The target is a bacterial HicB family antitoxin from a type II toxin-antitoxin system.

Target sequence: MSMSLKENIQAIIHRGEQQGYVAECLDINVVTQGETLDDVVYNLQEAVALHLEDENLTEFGLIDHPSILIKFELKFDSVPFLK

Starting antibody Fv, numbered sequentially along each chain: VH: QVQLQQSDAELVKPGASVKISCKASGYTLRFPEIHWVKQKPEQGLEWIGYIRVRSGTTKYNEKFKGKATLTADKSSSTAYMQLNSLTSEDSAVYFCKMMYKNYWGQGTTLTVSS VL: DIVMTQSQKFMSTSLGNRVSVTCKASQNVNKILAWFQQKPGQSPKTLIYSASARASGVPDRFTGSGSGTDFTLTINNVQSEDLAEYFCQQDYGPPHTFGGGTKLEIK

The two are predicted to dock like this:
Amino acid sequence: MSMSLKENIQAIIHRGEQQGYVAECLDINVVTQGETLDDVVYNLQEAVALHLEDENLTEFGLIDHPSILIKFELKFDSVPFLK
Amino acid sequence: QVQLQQSDAELVKPGASVKISCKASGYTLRFPEIHWVKQKPEQGLEWIGYIRVRSGTTKYNEKFKGKATLTADKSSSTAYMQLNSLTSEDSAVYFCKMMYKNYWGQGTTLTVSS
Amino acid sequence: DIVMTQSQKFMSTSLGNRVSVTCKASQNVNKILAWFQQKPGQSPKTLIYSASARASGVPDRFTGSGSGTDFTLTINNVQSEDLAEYFCQQDYGPPHTFGGGTKLEIK
């Protein structure tokens, strides 16, 4: 059985419980926070880069220079804005 | 191998200012976010703030606004912390650090003595 | 400010034992928590970040667990070189506050 290497690291960004945003990776043990979307994306990129620094990416199942695929989770408010 | 090298210990008089440096080496293609931490003798650790070296973006603990000023020189991958209007309460060891993995500077001891 | 509480200021154990250092946050910090080791006269060293990720070069006998408000650093098979003070820090939001520390003594 052979396994293909992943081309991206998946992450989910959602609103923080109080304010701001939280980014959590699905494929590696990385979580970070930012006050704005720009901040959390910047922090996520730095955190992933530092987490993987000096690591053998093949052992994580990753190609060299993987991309980060980000899903944004937006909580639906039960109060419809059009009604 | 990433290393954070801080400037040497300082002995200064009350009312003076000091500028502590933190140079990142082995990290030439990164844009580090450098955090600063204060540790007084026999006391805990206090977060002062951070600077993103490339952009110059800063964030401060409100307790240290006016006391500390964070700057950076991205061409040398060096962060600086200036402490103003020094009093004996500012005597401490000051560390720079990065989040993620073990990236701490060796510490800079500041002694404020009349 | 988010208050980080380490209720045990001192702990004593024997070589080979398992010890747990706890840290409680005054509000939810998700998993954005780090653990540090500081030996006398030295700078701190990061052991754990993101609640459970070991920093490079940290032995497998150090493990981190928890999320939200309650976090634990577990040291299995305690060694003589584990004589140190252990701190937690939340990085969920500024100010990025630290716990008061737990000093581990090894008999």

All structures and binding effects here are computed estimates that experiments would have to confirm.

The first design makes the light-chain mutation Y92K, which the calculation strongly disfavors. In CDR-L3, Tyr92 rests against target Val22 and hydrogen-bonds to the backbone of target Glu17, while its own backbone bonds to target Gln33. With lysine, the complex cannot be modelled reliably. A flexible, charged side chain is presumably a poor substitute for a ring lying against valine.

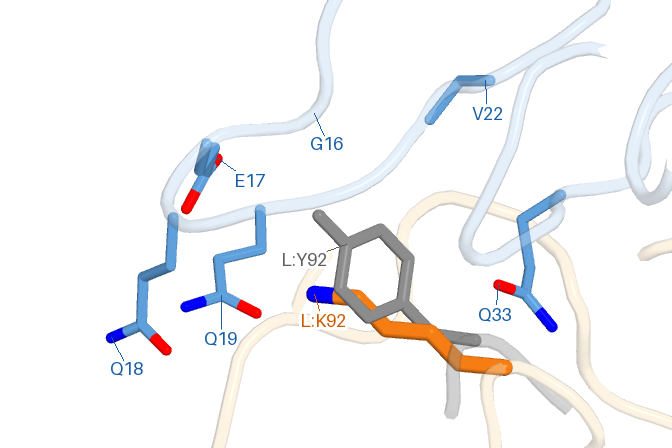
Light-chain Y92K, with the old side chain gray, the new one orange and target residues, including Glu17, Val22 and Gln33, blue. These views use one predicted model apiece and draw its polar contacts as dashes; the text follows the consensus of the predictions, so the two can differ.

Heavy-chain Y27R+E33N together with light-chain G93A is predicted to improve binding, and this design becomes the incumbent. In CDR-H1, Glu33 sits close to the like charge of target Glu46. Asn33 keeps the backbone hydrogen bond to that residue and adds side-chain bonds to target Asn43 and Glu46. Heavy-chain Arg27 gives up the tyrosine's contact with target Leu50, and light-chain Ala93 makes no consistent contact. Relief of repulsion is the likeliest explanation, although no single mutation can be credited.

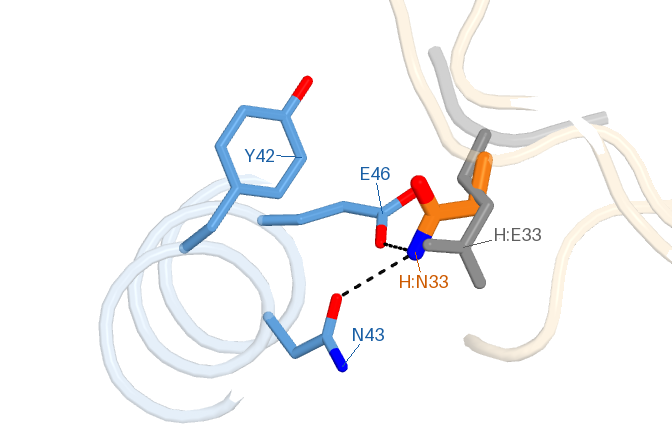
Heavy-chain E33N with target Tyr42, Asn43 and Glu46.

On that background, light-chain S50P is predicted to impair binding. Ser50 in CDR-L2 hydrogen-bonds to the backbone of target Val31, whereas proline, having no donor, only leans on that residue. Light-chain Tyr49 also lets go of target His51, and heavy-chain Lys101 loses its salt bridge to target Glu55.

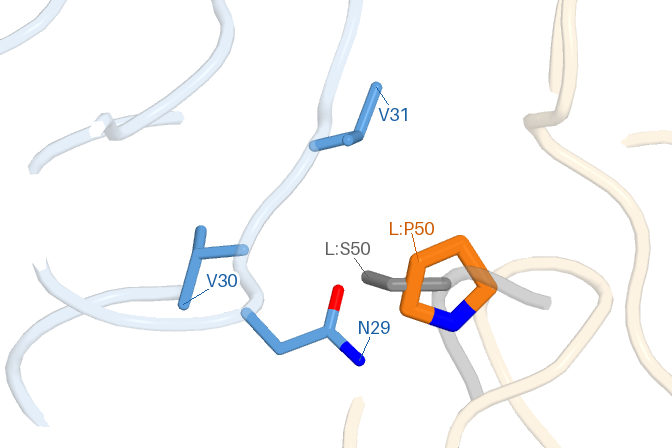
Light-chain S50P with target Asn29, Val30 and Val31.

The calculation disfavors light-chain Y92N. Asparagine loses the bond to the target Glu17 backbone and only grazes target Val22 and Gln33. Taken with the lysine result, this suggests that the position needs the ring's reach and packing surface, which polarity alone cannot replace.

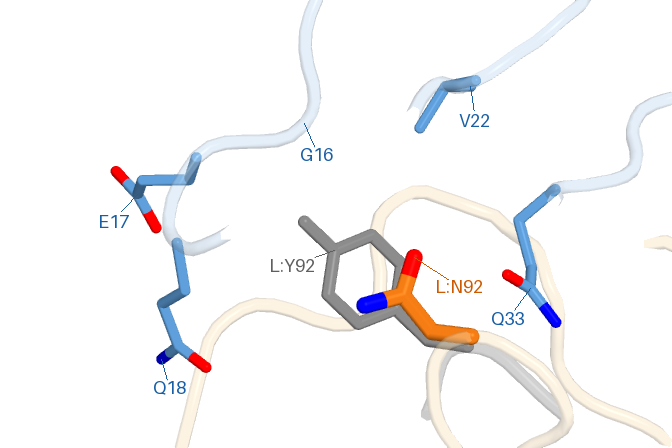
Light-chain Y92N with target Glu17, Val22 and Gln33.

Light-chain S50L is predicted to impair binding. Leucine spreads across target Asn29, Val30 and Val31 but forfeits the backbone hydrogen bond. Light-chain Lys31 gains a bond to target Asn29 as light-chain Ser52 and Ala53 lose hold of it, and the heavy-chain Lys101 salt bridge again disappears. As with proline, nonpolar contact seems not to make up for the small hydroxyl.

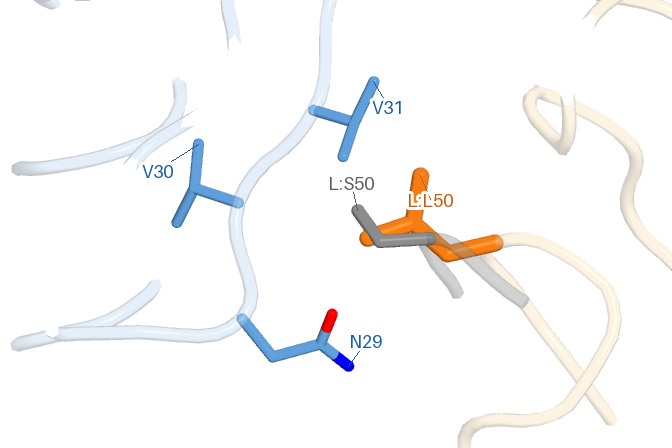
Light-chain S50L with target Asn29, Val30 and Val31.

The next design combines heavy-chain R27L+Y100R with light-chain N30T and is disfavored by the calculation. In CDR-H3, Arg100 still lies against target Ala47 and Leu50, but trades the tyrosine's hydrogen bond to target Thr32 for one to the Val31 backbone. Heavy-chain Leu27 and light-chain Thr30 make little or no contact, and target Glu53 switches its hydrogen bonding from heavy-chain Tyr103 to Thr28. Putting a charge against a nonpolar patch may be the cost, though the mutations are not separated.

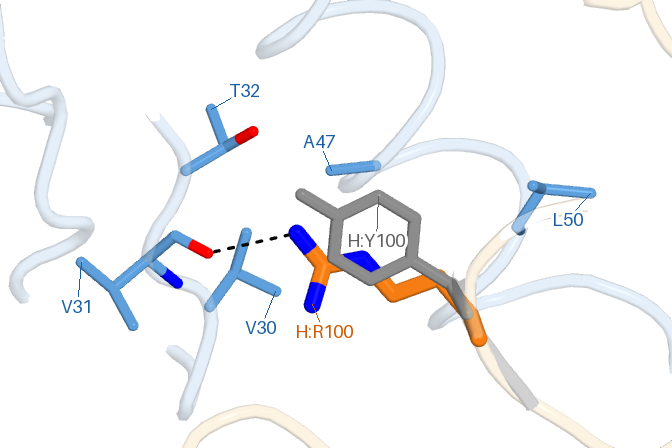
Heavy-chain Y100R with target Val31, Thr32, Ala47 and Leu50.

Light-chain S56T leaves predicted binding essentially unchanged, so the serine stays. Threonine turns a glancing CDR-L2 contact with target Glu55 into a hydrogen bond. Such a bond may be worth little where water can satisfy both partners.

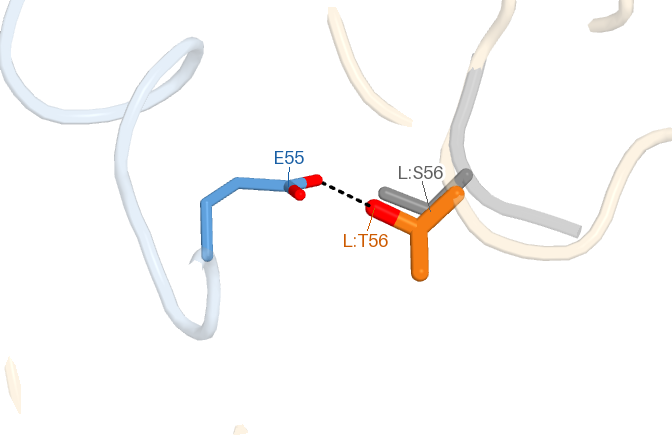
Light-chain S56T with target Glu55.

The calculation is indifferent to light-chain I32L, and the incumbent stands. Either isomer in CDR-L1 nestles against target Val22, Val31, Thr32 and Gln33, as one might expect of aliphatic side chains of equal size. A new bond from light-chain Asn30 to target Glu24 brings no evident benefit.

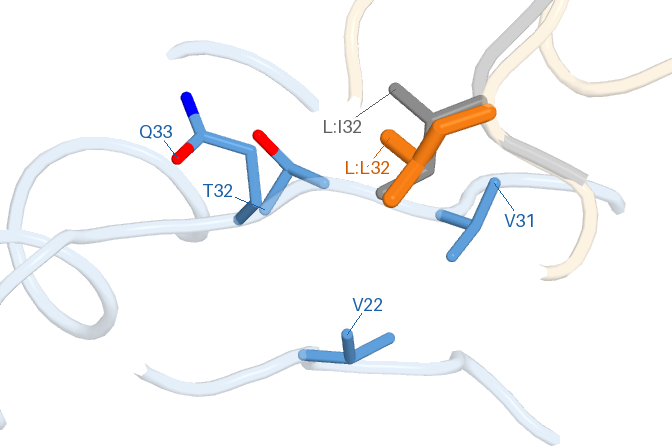
Light-chain I32L with target Val22, Val31, Thr32 and Gln33.

Heavy-chain F31V is predicted to impair binding. The backbone of Phe31 in CDR-H1 hydrogen-bonds to target Tyr42, which valine scarcely reaches. Because the lost bond belongs to the main chain, the smaller, branched residue may be changing how the loop sits. New contacts, including those from heavy-chain Arg30 to target Tyr42 and Gln45, do not compensate.

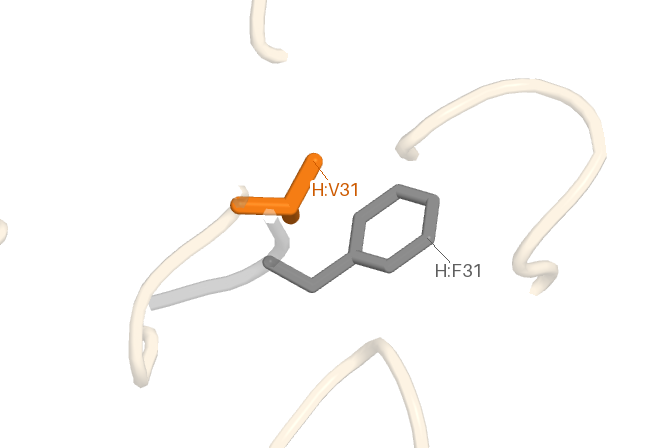
Heavy-chain F31V, with no target residue near enough to draw.

Heavy-chain R52I is disfavored by the calculation. Arg52 in CDR-H2 forms a salt bridge with target Asp39, bonds to target Asn43 and lies along target Tyr42. Isoleucine retains only the Tyr42 contact, and heavy-chain Asn33 loses its packing against target Glu46. Either the missing polar contacts or the disturbance to Asn33 could be responsible.

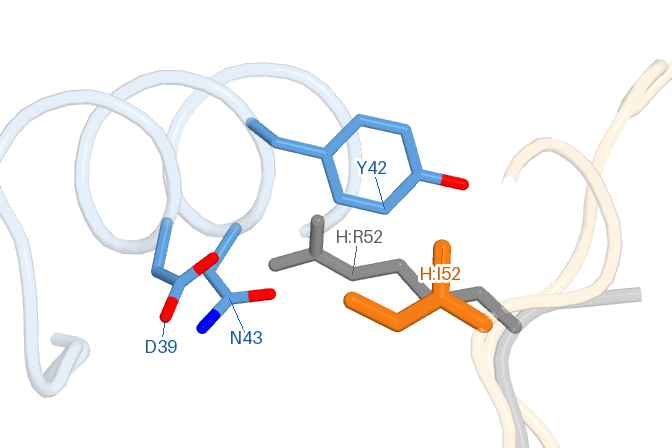
Heavy-chain R52I with target Asp39, Tyr42 and Asn43.

Light-chain N30Y is predicted to improve binding and joins the incumbent. Asn30 in CDR-L1 only skims the surface, while tyrosine covers target His14, Gly16 and Val22 and bonds to the Glu17 backbone, a contact that light-chain Tyr92 relinquishes. The ring plausibly fills space that asparagine leaves open. Heavy-chain Thr28 and Lys59 also settle against target Glu53 and Glu35, respectively.

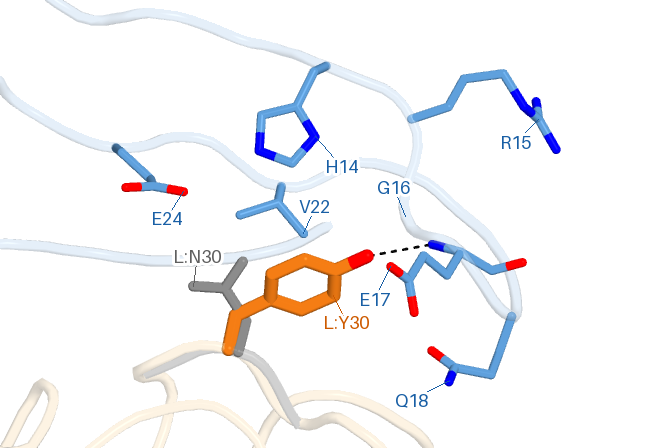
Light-chain N30Y with target His14, Gly16, Glu17 and Val22.

Light-chain Y49G+S50L+A93S is disfavored by the calculation. Glycine removes the framework tyrosine's packing and hydrogen bond with target His51, and leucine again sacrifices the bond to the target Val31 backbone. Light-chain Ser93 adds a bond to target Gln19, amid scattered gains and losses elsewhere. Since S50L is unfavorable alone, the cost of removing Tyr49 remains uncertain.

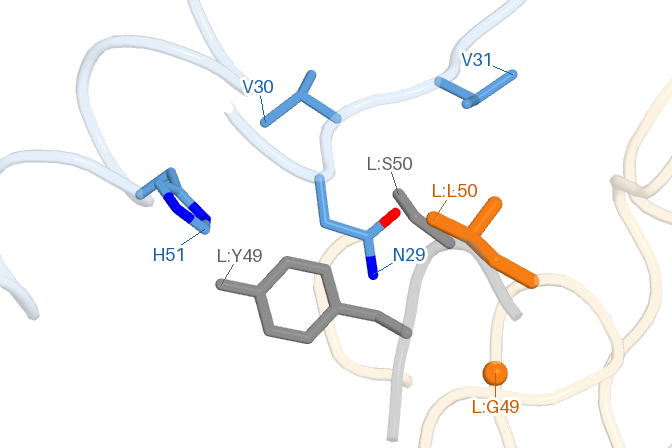
Light-chain Y49G+S50L with target Asn29, Val30, Val31 and His51.

With heavy-chain R52T, predicted binding is about the same, and arginine is retained. Like isoleucine, threonine keeps target Tyr42 and loses Asp39 and Asn43, so those polar contacts appear dispensable, at least in this incumbent. Threonine leaves the packing of heavy-chain Asn33 intact, which might explain the difference, but the two substitutions are made on different backgrounds.

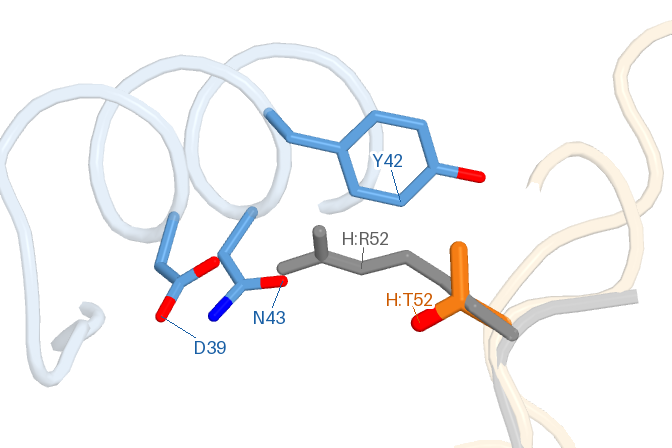
Heavy-chain R52T with target Asp39, Tyr42 and Asn43.

Light-chain I32F is predicted to impair binding severely. No trustworthy model of the complex emerges, so there are no new contacts to inspect. Given that isoleucine and leucine both fit against target Val22 and the Val31 to Gln33 strand, phenylalanine is probably too bulky.

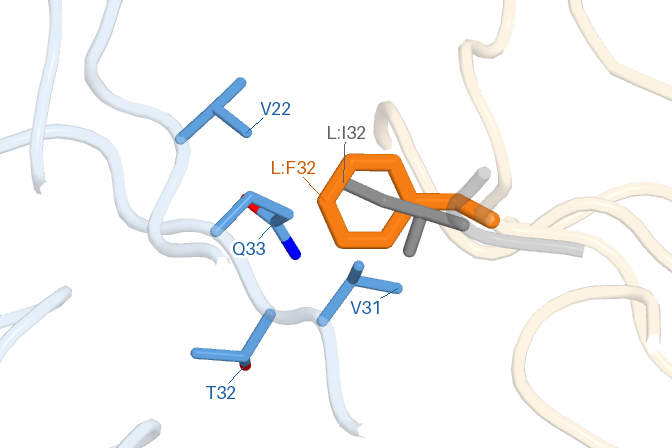
Light-chain I32F with target Val22, Val31, Thr32 and Gln33.

Light-chain K31Y+Y92S+P94K is heavily disfavored by the calculation, which finds no convincing bound arrangement. In the incumbent light chain, Lys31 touches target Val31, Tyr92 engages target Gln18, Val22 and the Gln19 backbone, and Pro94 makes only marginal contact. Losing Tyr92 fits the earlier results, but the other mutations may contribute.

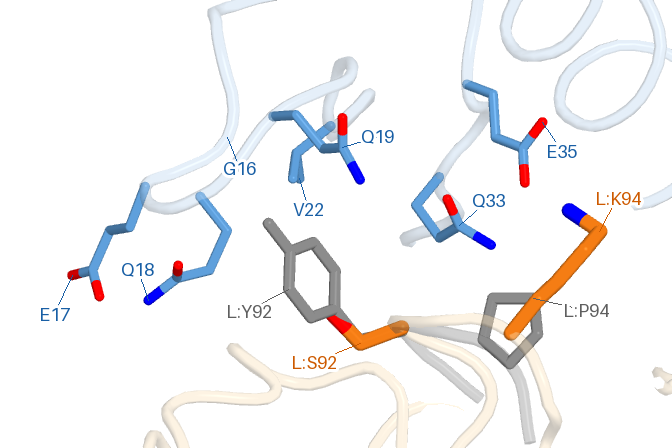
Light-chain Y92S+P94K with target Gln18, Gln19, Val22 and Glu35.

Light-chain D91Y is favored by the calculation and is carried forward. Asp91 in CDR-L3 hardly meets target Gln33, whereas Tyr91 bonds to it through its own backbone. In the heavy chain, Arg27 gains a salt bridge to target Asp54, and Phe31 and Tyr103 close onto target Tyr42 and Glu53, while Gln1, Thr28 and Met98 lose contacts. No contact by the new ring explains the gain. Removing a negative charge near an acidic target, or reseating the loops, may be what matters.

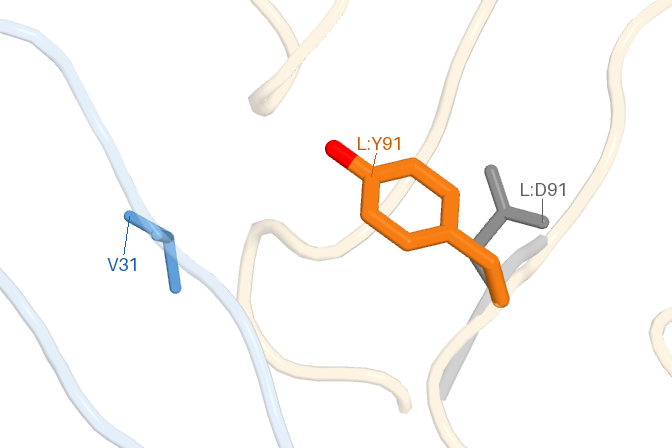
Light-chain D91Y with target Val31.

Heavy-chain T57Y makes no appreciable difference to predicted binding and is not kept. Thr57 in CDR-H2 has no persistent partner on the target, and even tyrosine only brushes target Asp39.

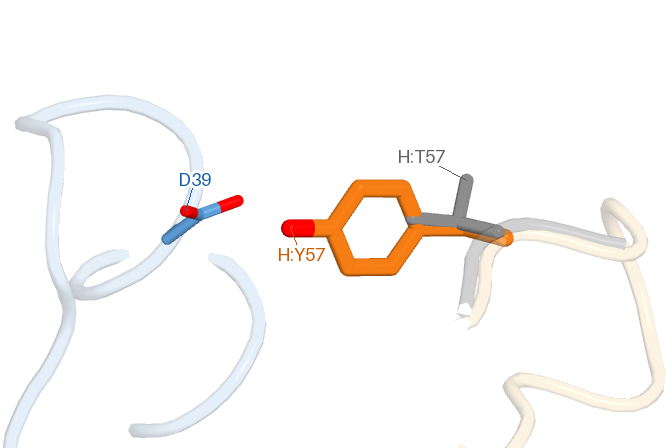
Heavy-chain T57Y with target Asp39.

The best design overall carries heavy-chain Y27R+E33N and light-chain N30Y+D91Y+G93A. It is predicted to bind far better than the starting antibody, with a confidently modelled interface.

Final sequence: VH: QVQLQQSDAELVKPGASVKISCKASGRTLRFPNIHWVKQKPEQGLEWIGYIRVRSGTTKYNEKFKGKATLTADKSSSTAYMQLNSLTSEDSAVYFCKMMYKNYWGQGTTLTVSS VL: DIVMTQSQKFMSTSLGNRVSVTCKASQNVYKILAWFQQKPGQSPKTLIYSASARASGVPDRFTGSGSGTDFTLTINNVQSEDLAEYFCQQYYAPPHTFGGGTKLEIK

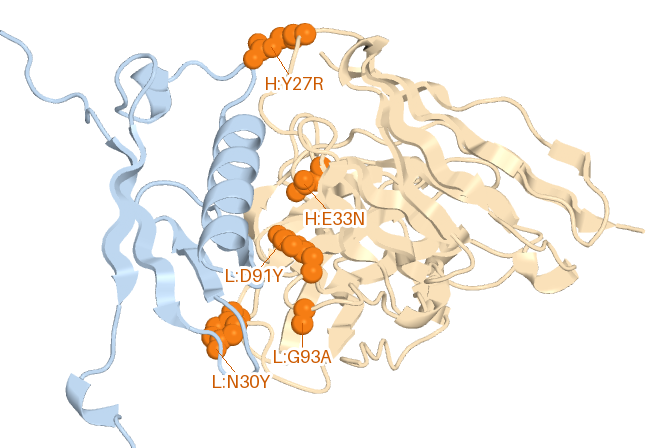
The final complex, with the target pale blue, the binder pale orange and the side chains that differ from the start as orange spheres.

Against the target's strands and the loop around Glu17, the predictions favor light-chain side chains of closely matched size. That means tyrosines at 30 and 92 against target Val22, isoleucine or leucine at 32, and a small hydrogen-bonding serine at 50 for the target Val31 backbone. Tyrosine is also preferred to aspartate at light-chain 91.

Along the target's helix, the favored heavy chain has a neutral, polar Asn33 beside target Glu46, Phe31 at target Tyr42 and Tyr100 over target Ala47 and Leu50, with Arg27 reaching target Asp54 just beyond. Light-chain Tyr49 meets target His51. Of these, only Phe31 is tested on its own. Heavy-chain 52 accepts arginine or threonine, while isoleucine is disfavored.

The predictions argue most clearly against replacing light-chain Tyr92, putting an aromatic ring at light-chain 32 or making light-chain 50 nonpolar. More tentatively, they discourage acidic side chains facing this acidic surface, and they offer little reward for extra contacts at the fringe of the interface.